# Fitting a helical minibinder to ribonuclease VapC

How can a binder cover a greasy patch while satisfying the charges around it? This site on ribonuclease VapC from Alphaproteobacteria poses that problem: leucines and aromatic rings lie beside an acidic loop and several arginines, and burying a charge without a partner is costly.

The target sequence is: MALIVDASVALVWFLPDEESPVADAVLRRLSGERAVVPDLFWHEMRNVLIAACRRQRISRAEVDQSMTRLTQLALDTVSVFDSSLILDLAERHRPTAYDAAYLALAIEAKLPLATLDKRPAEAAAREGVEELR

The 69-residue starting binder is: QEHRGRGEERRRQNRLAVVDAVILRKRYKHAKETGDARAAAVYRSQILEIAAANPDVGDTIRRLLAADE

Structure prediction before any mutation:
Amino acid sequence: MALIVDASVALVWFLPDEESPVADAVLRRLSGERAVVPDLFWHEMRNVLIAACRRQRISRAEVDQSMTRLTQLALDTVSVFDSSLILDLAERHRPTAYDAAYLALAIEAKLPLATLDKRPAEAAAREGVEELR
Amino acid sequence: QEHRGRGEERRRQNRLAVVDAVILRKRYKHAKETGDARAAAVYRSQILEIAAANPDVGDTIRRLLAADE
Repeated sequence: MALIVDASVALVWFLPDEESPVADAVLRRLSGERAVVPDLFWHEMRNVLIAACRRQRISRAEVDQSMTRLTQLALDTVSVFDSSLILDLAERHRPTAYDAAYLALAIEAKLPLATLDKRPAEAAAREGVEELR
Repeated sequence: QEHRGRGEERRRQNRLAVVDAVILRKRYKHAKETGDARAAAVYRSQILEIAAANPDVGDTIRRLLAADE
């Protein structure tokens, strides 16, 4: 089985001041299940970790180590190119283009979405996308 | 510079131990599926070492192996 993971879940694994039983459960599922992410996931994770470093939440060495670990989790990266679906979702739910890309992927692949953000979670529910809790 | 308390740092280390165990478990499963028994034994041993070194999450890590066995 496979699941889609977004940056809100993955950042919990690496940031010291974050806690989420949902993110912990998703991590444990990755031991036996495939994780699928869009290309933008990697940009988001770099941005989140760099911002955390600038705010002195983690060191630069910890950013590098976190990105190495993230690549070693063998996440399957899938390109999301269907601009029509992404734009339709952004119009209907008013998520960011990033959130709409995750939703589009979940709809196309018929995979559950793991997210800690309320707006993507609400949009997923409206589209009939399974949410991991 | 670093303002993390003892509890935050321990929770971080526990979480990173679980991340490392998940990575190794995926490698373990792949080695088993491809018949590489030597590599599978090494990965299994590394997972158990991580569990022993991180008692707060040791049972969680050991359960990752049991789920495949």

Everything said here about binding, structures and outcomes alike, comes from computational prediction rather than measurement. Each variant is built on the best design so far, the incumbent, and compared with it. Replacements always belong to the binder and lie in its first helix unless placed elsewhere.

## Variant 1

What does E8Q/R15I/I23W do? It is strongly disfavored by the calculation. Originally, binder E8 touches target D17, binder R15 pairs with target D24 and hydrogen-bonds to nearby backbone, and binder I23 meets target R69, Q72 and L73. The variant cannot be placed reliably, so the cause is unresolved.

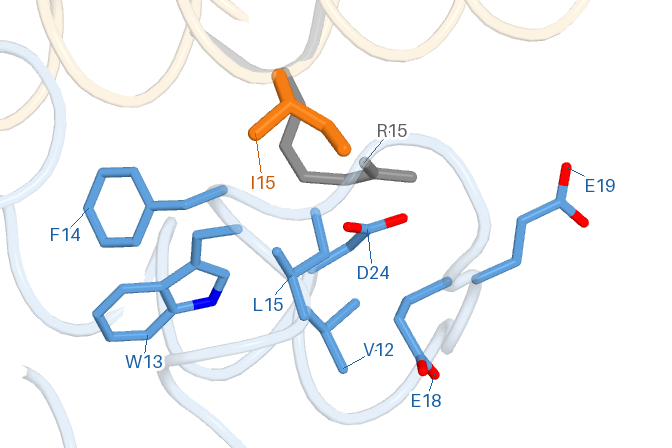
R15I laid onto the earlier pose near target V12, L15, E18 and D24, with the old side chain gray, the new orange and target residues blue. Here and below, any dashes link polar atoms that lie close in one sampled model; a bond that most other predictions lack is treated as absent in the text.

## Variant 2

How does R4E/I23L/K26P fare? It underperforms in silico. The binder's opening loop loses R4's salt bridge to target E62, and position 23 keeps only target Q72. Proline, which tends to disrupt helices, also forfeits lysine's hydrogen bonds to the target backbone at L30 and E33.

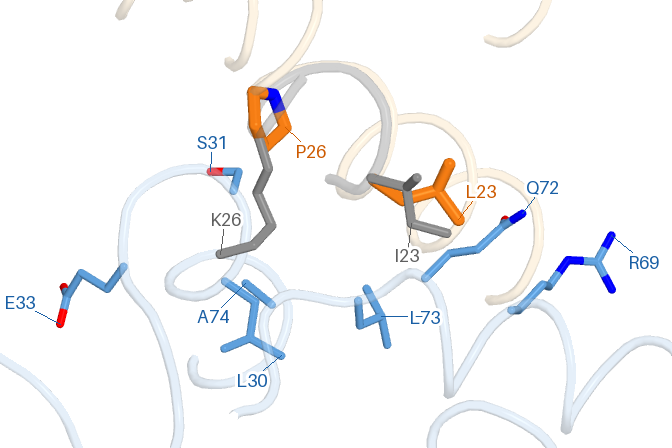
I23L/K26P near target L30, E33 and Q72.

## Variant 3

What follows from R11K/D20F? The variant underperforms badly in silico, with no dependable binding arrangement. In the incumbent, binder R11 pairs with target E19, and binder D20 with target R69. Lysine preserves a charge whereas phenylalanine erases one, making D20F the likelier, though unproven, cause.

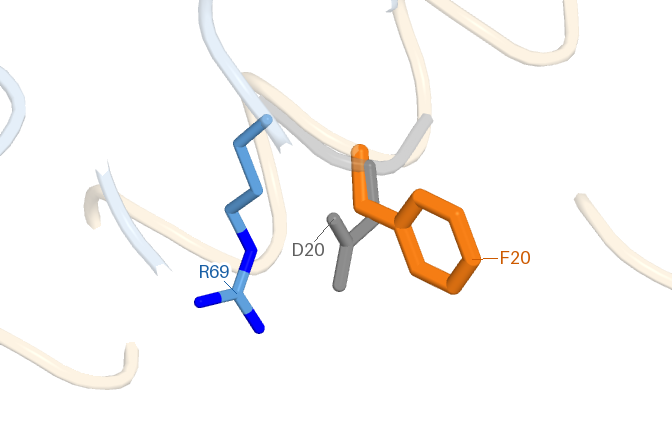
D20F laid onto the earlier pose beside target R69.

## Variant 4

Where does L16W/V19Q land? The calculation disfavors it. Tryptophan trades target F14 for Q65, while glutamine hydrogen-bonds to target R69 but leaves L73. A polar amide may be poorly suited to valine's place between the target's leucines.

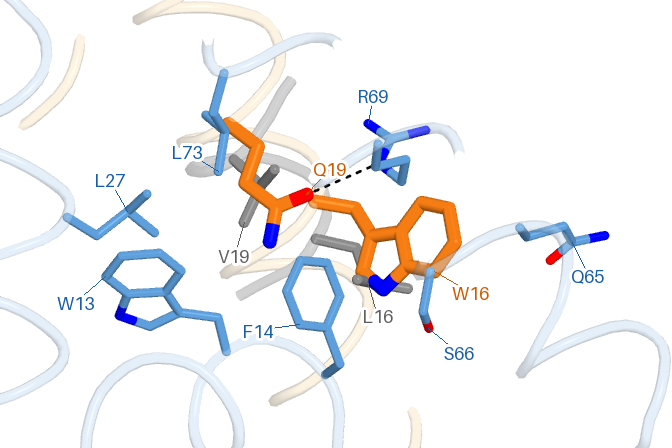
L16W/V19Q among target F14, L27, Q65, R69 and L73.

## Variant 5

What about E8D/R25M? It outperforms the start in silico and becomes the incumbent. The shorter acid shifts from target D17 to P16, perhaps easing repulsion. Methionine stays against target S31 without arginine's backbone hydrogen bond. Either replacement could account for the gain.

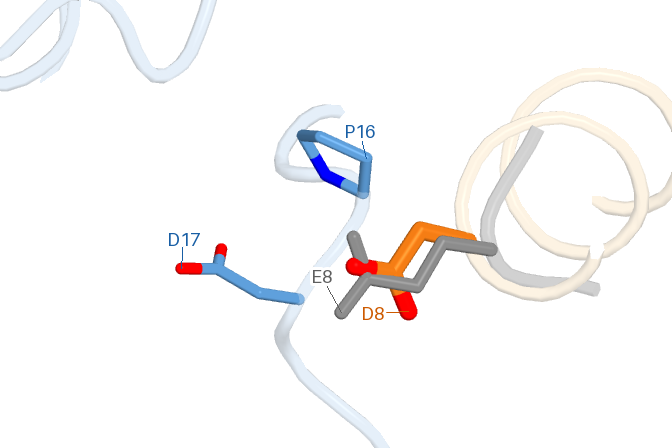
E8D beside target P16 and D17.

## Variant 6

How does the design respond to D8V/V22W? It underperforms in silico. Position 8 lets go of target P16, and the binder sits differently, with position 22 moving from target L30 and S31 toward W13 and F14. The indole may be too large for valine's niche.

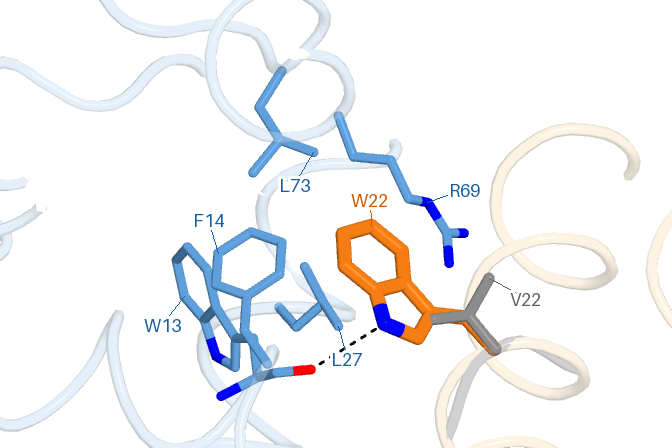
V22W near target W13, F14 and L73, with the old binder laid onto the new pose.

## Variant 7

What happens with R15N/V18I? The calculation disfavors it heavily. Binder R15's hydrogen bonds to the target backbone at V12, L15 and E18 vanish. In the altered pose, asparagine lies by target S31, and position 18 moves from target L27 to Q72. Arginine's reach plausibly helps hold the helix in register.

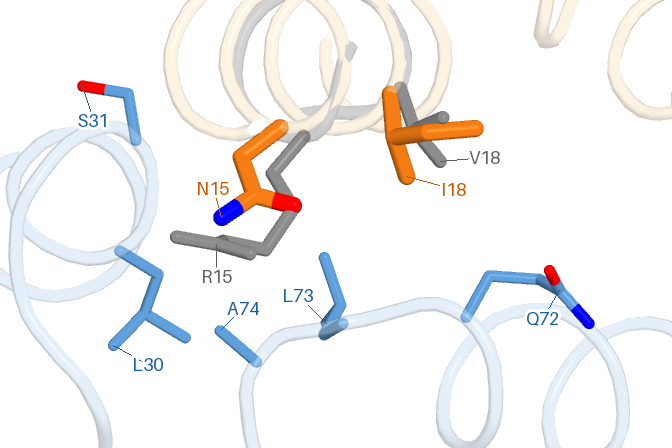
R15N/V18I near target S31 and Q72, with the old binder laid onto the new pose.

## Variant 8

How does R4A/R12Q/L64V compare? It underperforms by a wide margin in silico and yields no trustworthy pose. Both replaced arginines form salt bridges with target E62 in the incumbent, while L64, in the binder's third helix, touches target R28. Removing these positive charges together may be too costly.

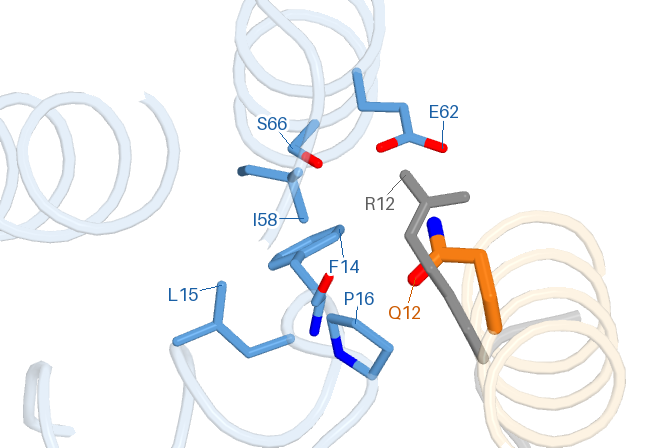
R12Q laid onto the earlier pose near target F14, P16 and E62.

## Variant 9

What comes of R4Y/R15A/M25H? It is sharply disfavored by the calculation, which cannot settle on a placement. Alanine cannot reproduce binder R15's hydrogen bonds, and tyrosine cannot form a salt bridge with target E62. Histidine's effect at the position facing target S31 is unknown.

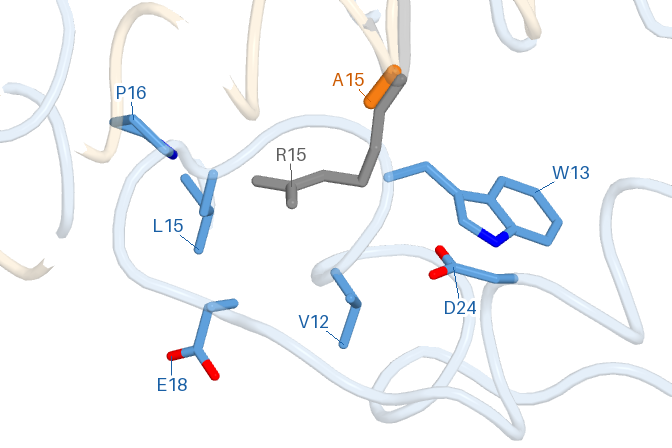
R15A laid onto the earlier pose near target V12, L15 and E18.

## Variant 10

And E2V/D8E? The calculation favors it, and both replacements carry forward. Loop position 2, previously without a lasting partner, now rests against target R57, I58 and S59. Position 8 returns to glutamate, near the like charge of target D17, and binder R15 regains its salt bridge to target D24. The added loop contact is a plausible source of the gain.

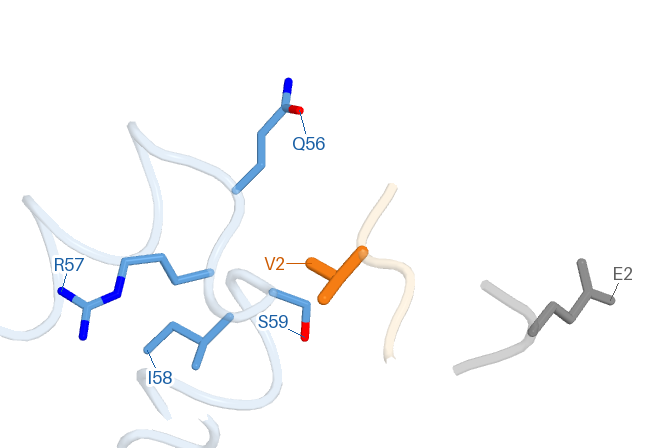
E2V near target R57, I58 and S59, with the old binder laid onto the new pose.

## Variant 11

What is the effect of R15T/I23Q? The variant greatly underperforms in silico, and its position on the target is uncertain. Threonine is probably too short to reach arginine's partners, including target D24, while glutamine puts a polar group where isoleucine meets target L73.

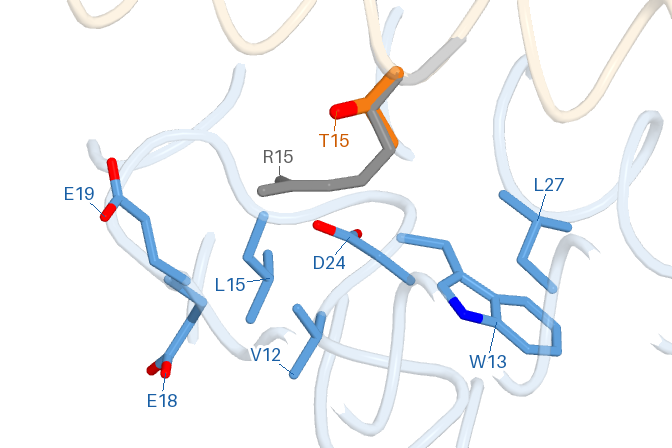
R15T laid onto the earlier pose near target V12, E18 and D24.

## Variant 12

How does R12Y/K26M/T60D perform? It is favored by the calculation and becomes the incumbent. Tyrosine gives up the salt bridge to target E62 and lies against F14 and P16. Methionine keeps target L30 and L73 while shedding lysine's backbone hydrogen bonds. In the third helix, binder D60 turns a simple contact with target R28 into a salt bridge. Each looks chemically suitable, but none is tested alone.

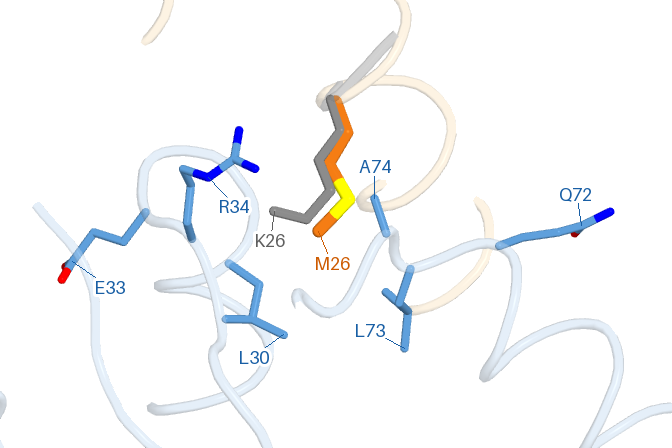
K26M near target L30, E33 and L73.

## Variant 13

What does Y12E/V22L bring? It underperforms the incumbent in silico. Glutamate loses target F14 and approaches the like charge of E62, while leucine no longer touches target L73. Repulsion and a poorer fit may both contribute.

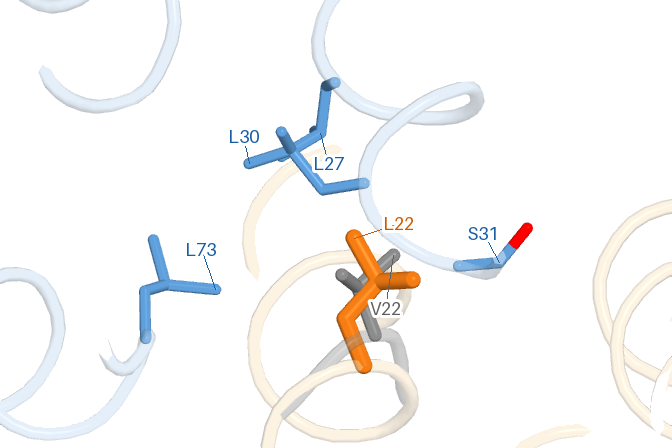
V22L among target L27, L30, S31 and L73.

## Variant 14

Where does L16W/V22W stand? It is strongly disfavored by the calculation. Binder W16 adds target E62 and Q65, while binder W22 gains target R28 but loses L73. Binder V18 and V19 lose target R28 and F14, respectively, suggesting that the large rings disturb their neighbors' fit.

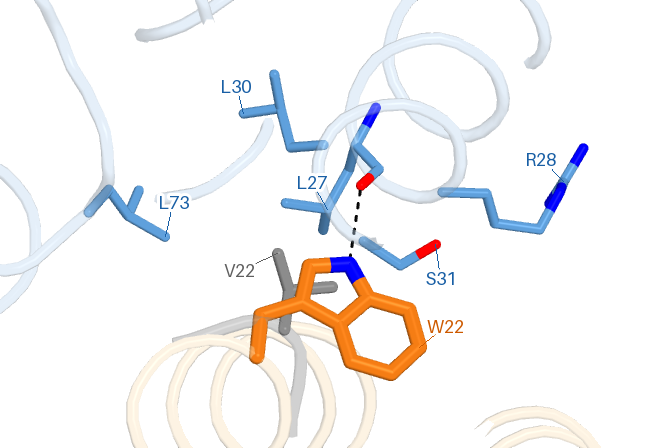
V22W among target L27, R28, L30 and L73.

## Variant 15

How about M25A/M26K? It roughly ties in silico, so the incumbent stays. Alanine only grazes target S31, while lysine contacts it and hydrogen-bonds to the backbone of target L30. Binder D60 loses its salt bridge to target R28. These gains and losses may cancel.

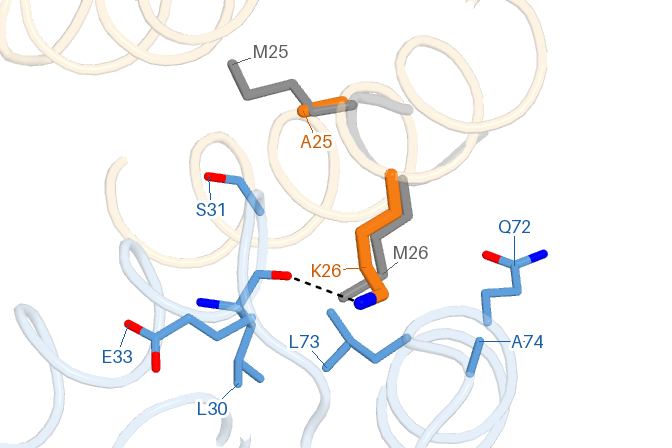
M25A/M26K near target L30, S31 and L73.

## Variant 16

What results from R4M/I23Y/L64Y? The variant underperforms severely in silico. Methionine keeps target P16 but loses the salt bridge to E62 and the hydrogen bond to R57's backbone. Binder Y23 loses target R69 and L73. A new hydrogen bond from the binder's third-helix Y64 to target R28 apparently cannot compensate.

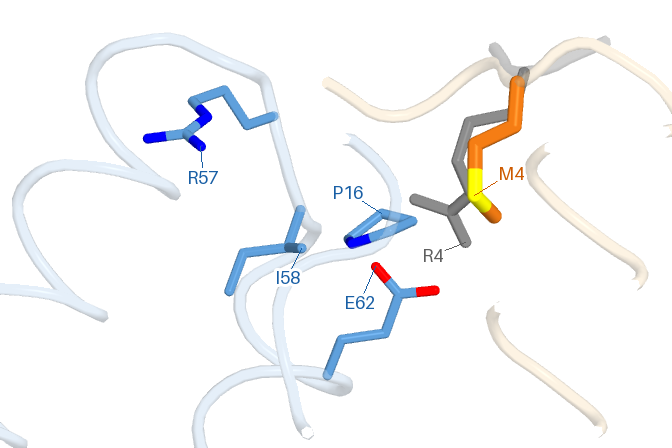
R4M near target P16, R57 and E62.

## Variant 17

How does L16K/V18M turn out? The calculation finds little difference, and neither replacement is kept. Lysine lies against target R69 as leucine does, perhaps using its hydrocarbon stem. Methionine retains target L27 but not R28.

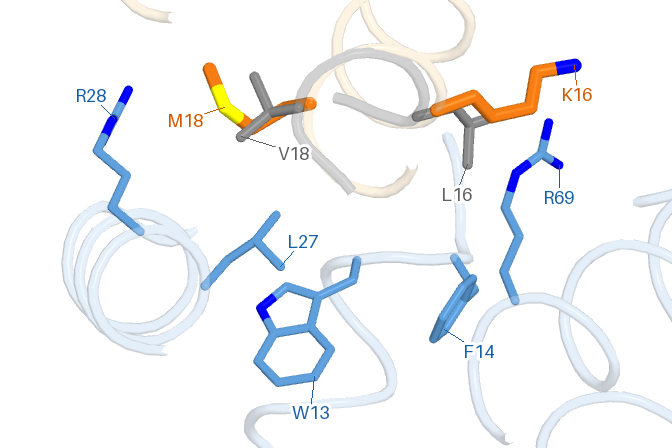
L16K/V18M near target L27, R28 and R69.

## Variant 18

What does the calculation make of L16Y/V22I/R27H? It disfavors the variant. Tyrosine adds target F14 and a hydrogen bond to S66, isoleucine keeps valine's partners, and histidine loses only a glancing contact with target Q72. Binder V19 and M25 lose target F14 and S31, respectively, but the contacts do not clearly explain the result.

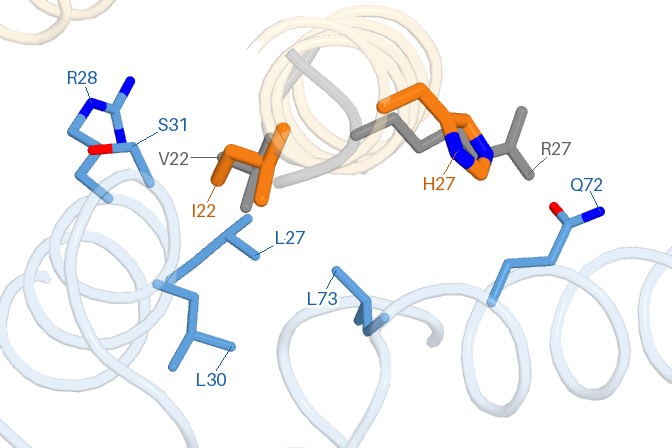
V22I/R27H near target L27, L30, Q72 and L73.

## Variant 19

How does I23V/M26Q fare? It performs about equally in silico and is not adopted. Valine retains target Q72 and L73 but loses R69. Glutamine exchanges methionine's nonpolar contacts for hydrogen bonds to the target backbone at L30 and A74, possibly an even trade.

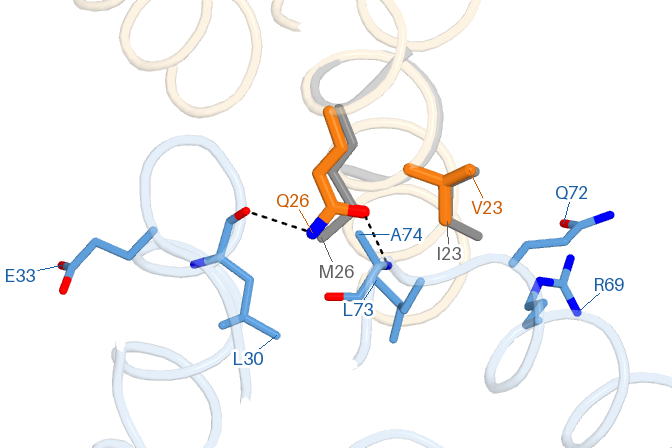
I23V/M26Q near target L30, Q72, L73 and A74.

## What this target wants

The best design is variant 12, which far outperforms the start in silico and differs from it by E2V/R12Y/R25M/K26M/T60D.

Its sequence is: QVHRGRGEERRYQNRLAVVDAVILMMRYKHAKETGDARAAAVYRSQILEIAAANPDVGDDIRRLLAADE

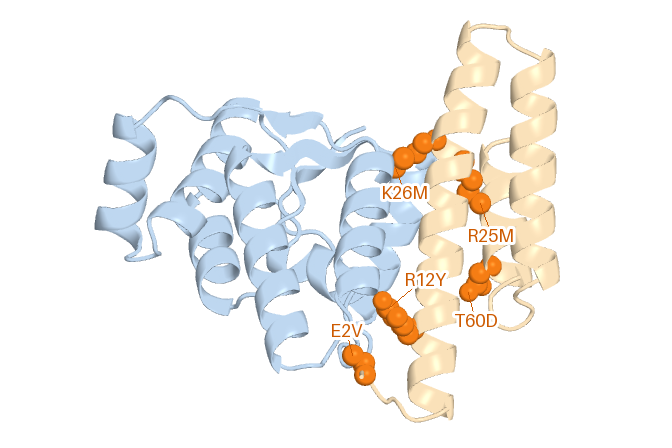
The final complex, with the target pale blue, the binder pale orange and side chains that differ from the start as orange spheres.

Because replacements always come in groups, preferences at single positions are inferences. At the center, the predictions favor compact nonpolar side chains: binder V19, V22 and I23 cover the target patch formed by F14, L27, L30 and L73. Positions 16, 18, 25 and 26 of the binder allow some latitude.

Around that center, they favor matched polar partners. Binder R15 donates hydrogen bonds to the target backbone, and binder R4 pairs with target E62. Every variant replacing either is disfavored. With thinner evidence, binder R11, D20 and D60 suit target E19, R69 and R28, respectively. The favored design also sets binder V2 against the target loop around I58, and binder Y12 against target F14 and P16.

The predictions argue against enlarging binder position 22, even modestly, and against aromatic rings at 20 or 23, glutamine at 19, proline at 26, or an acid facing target E62.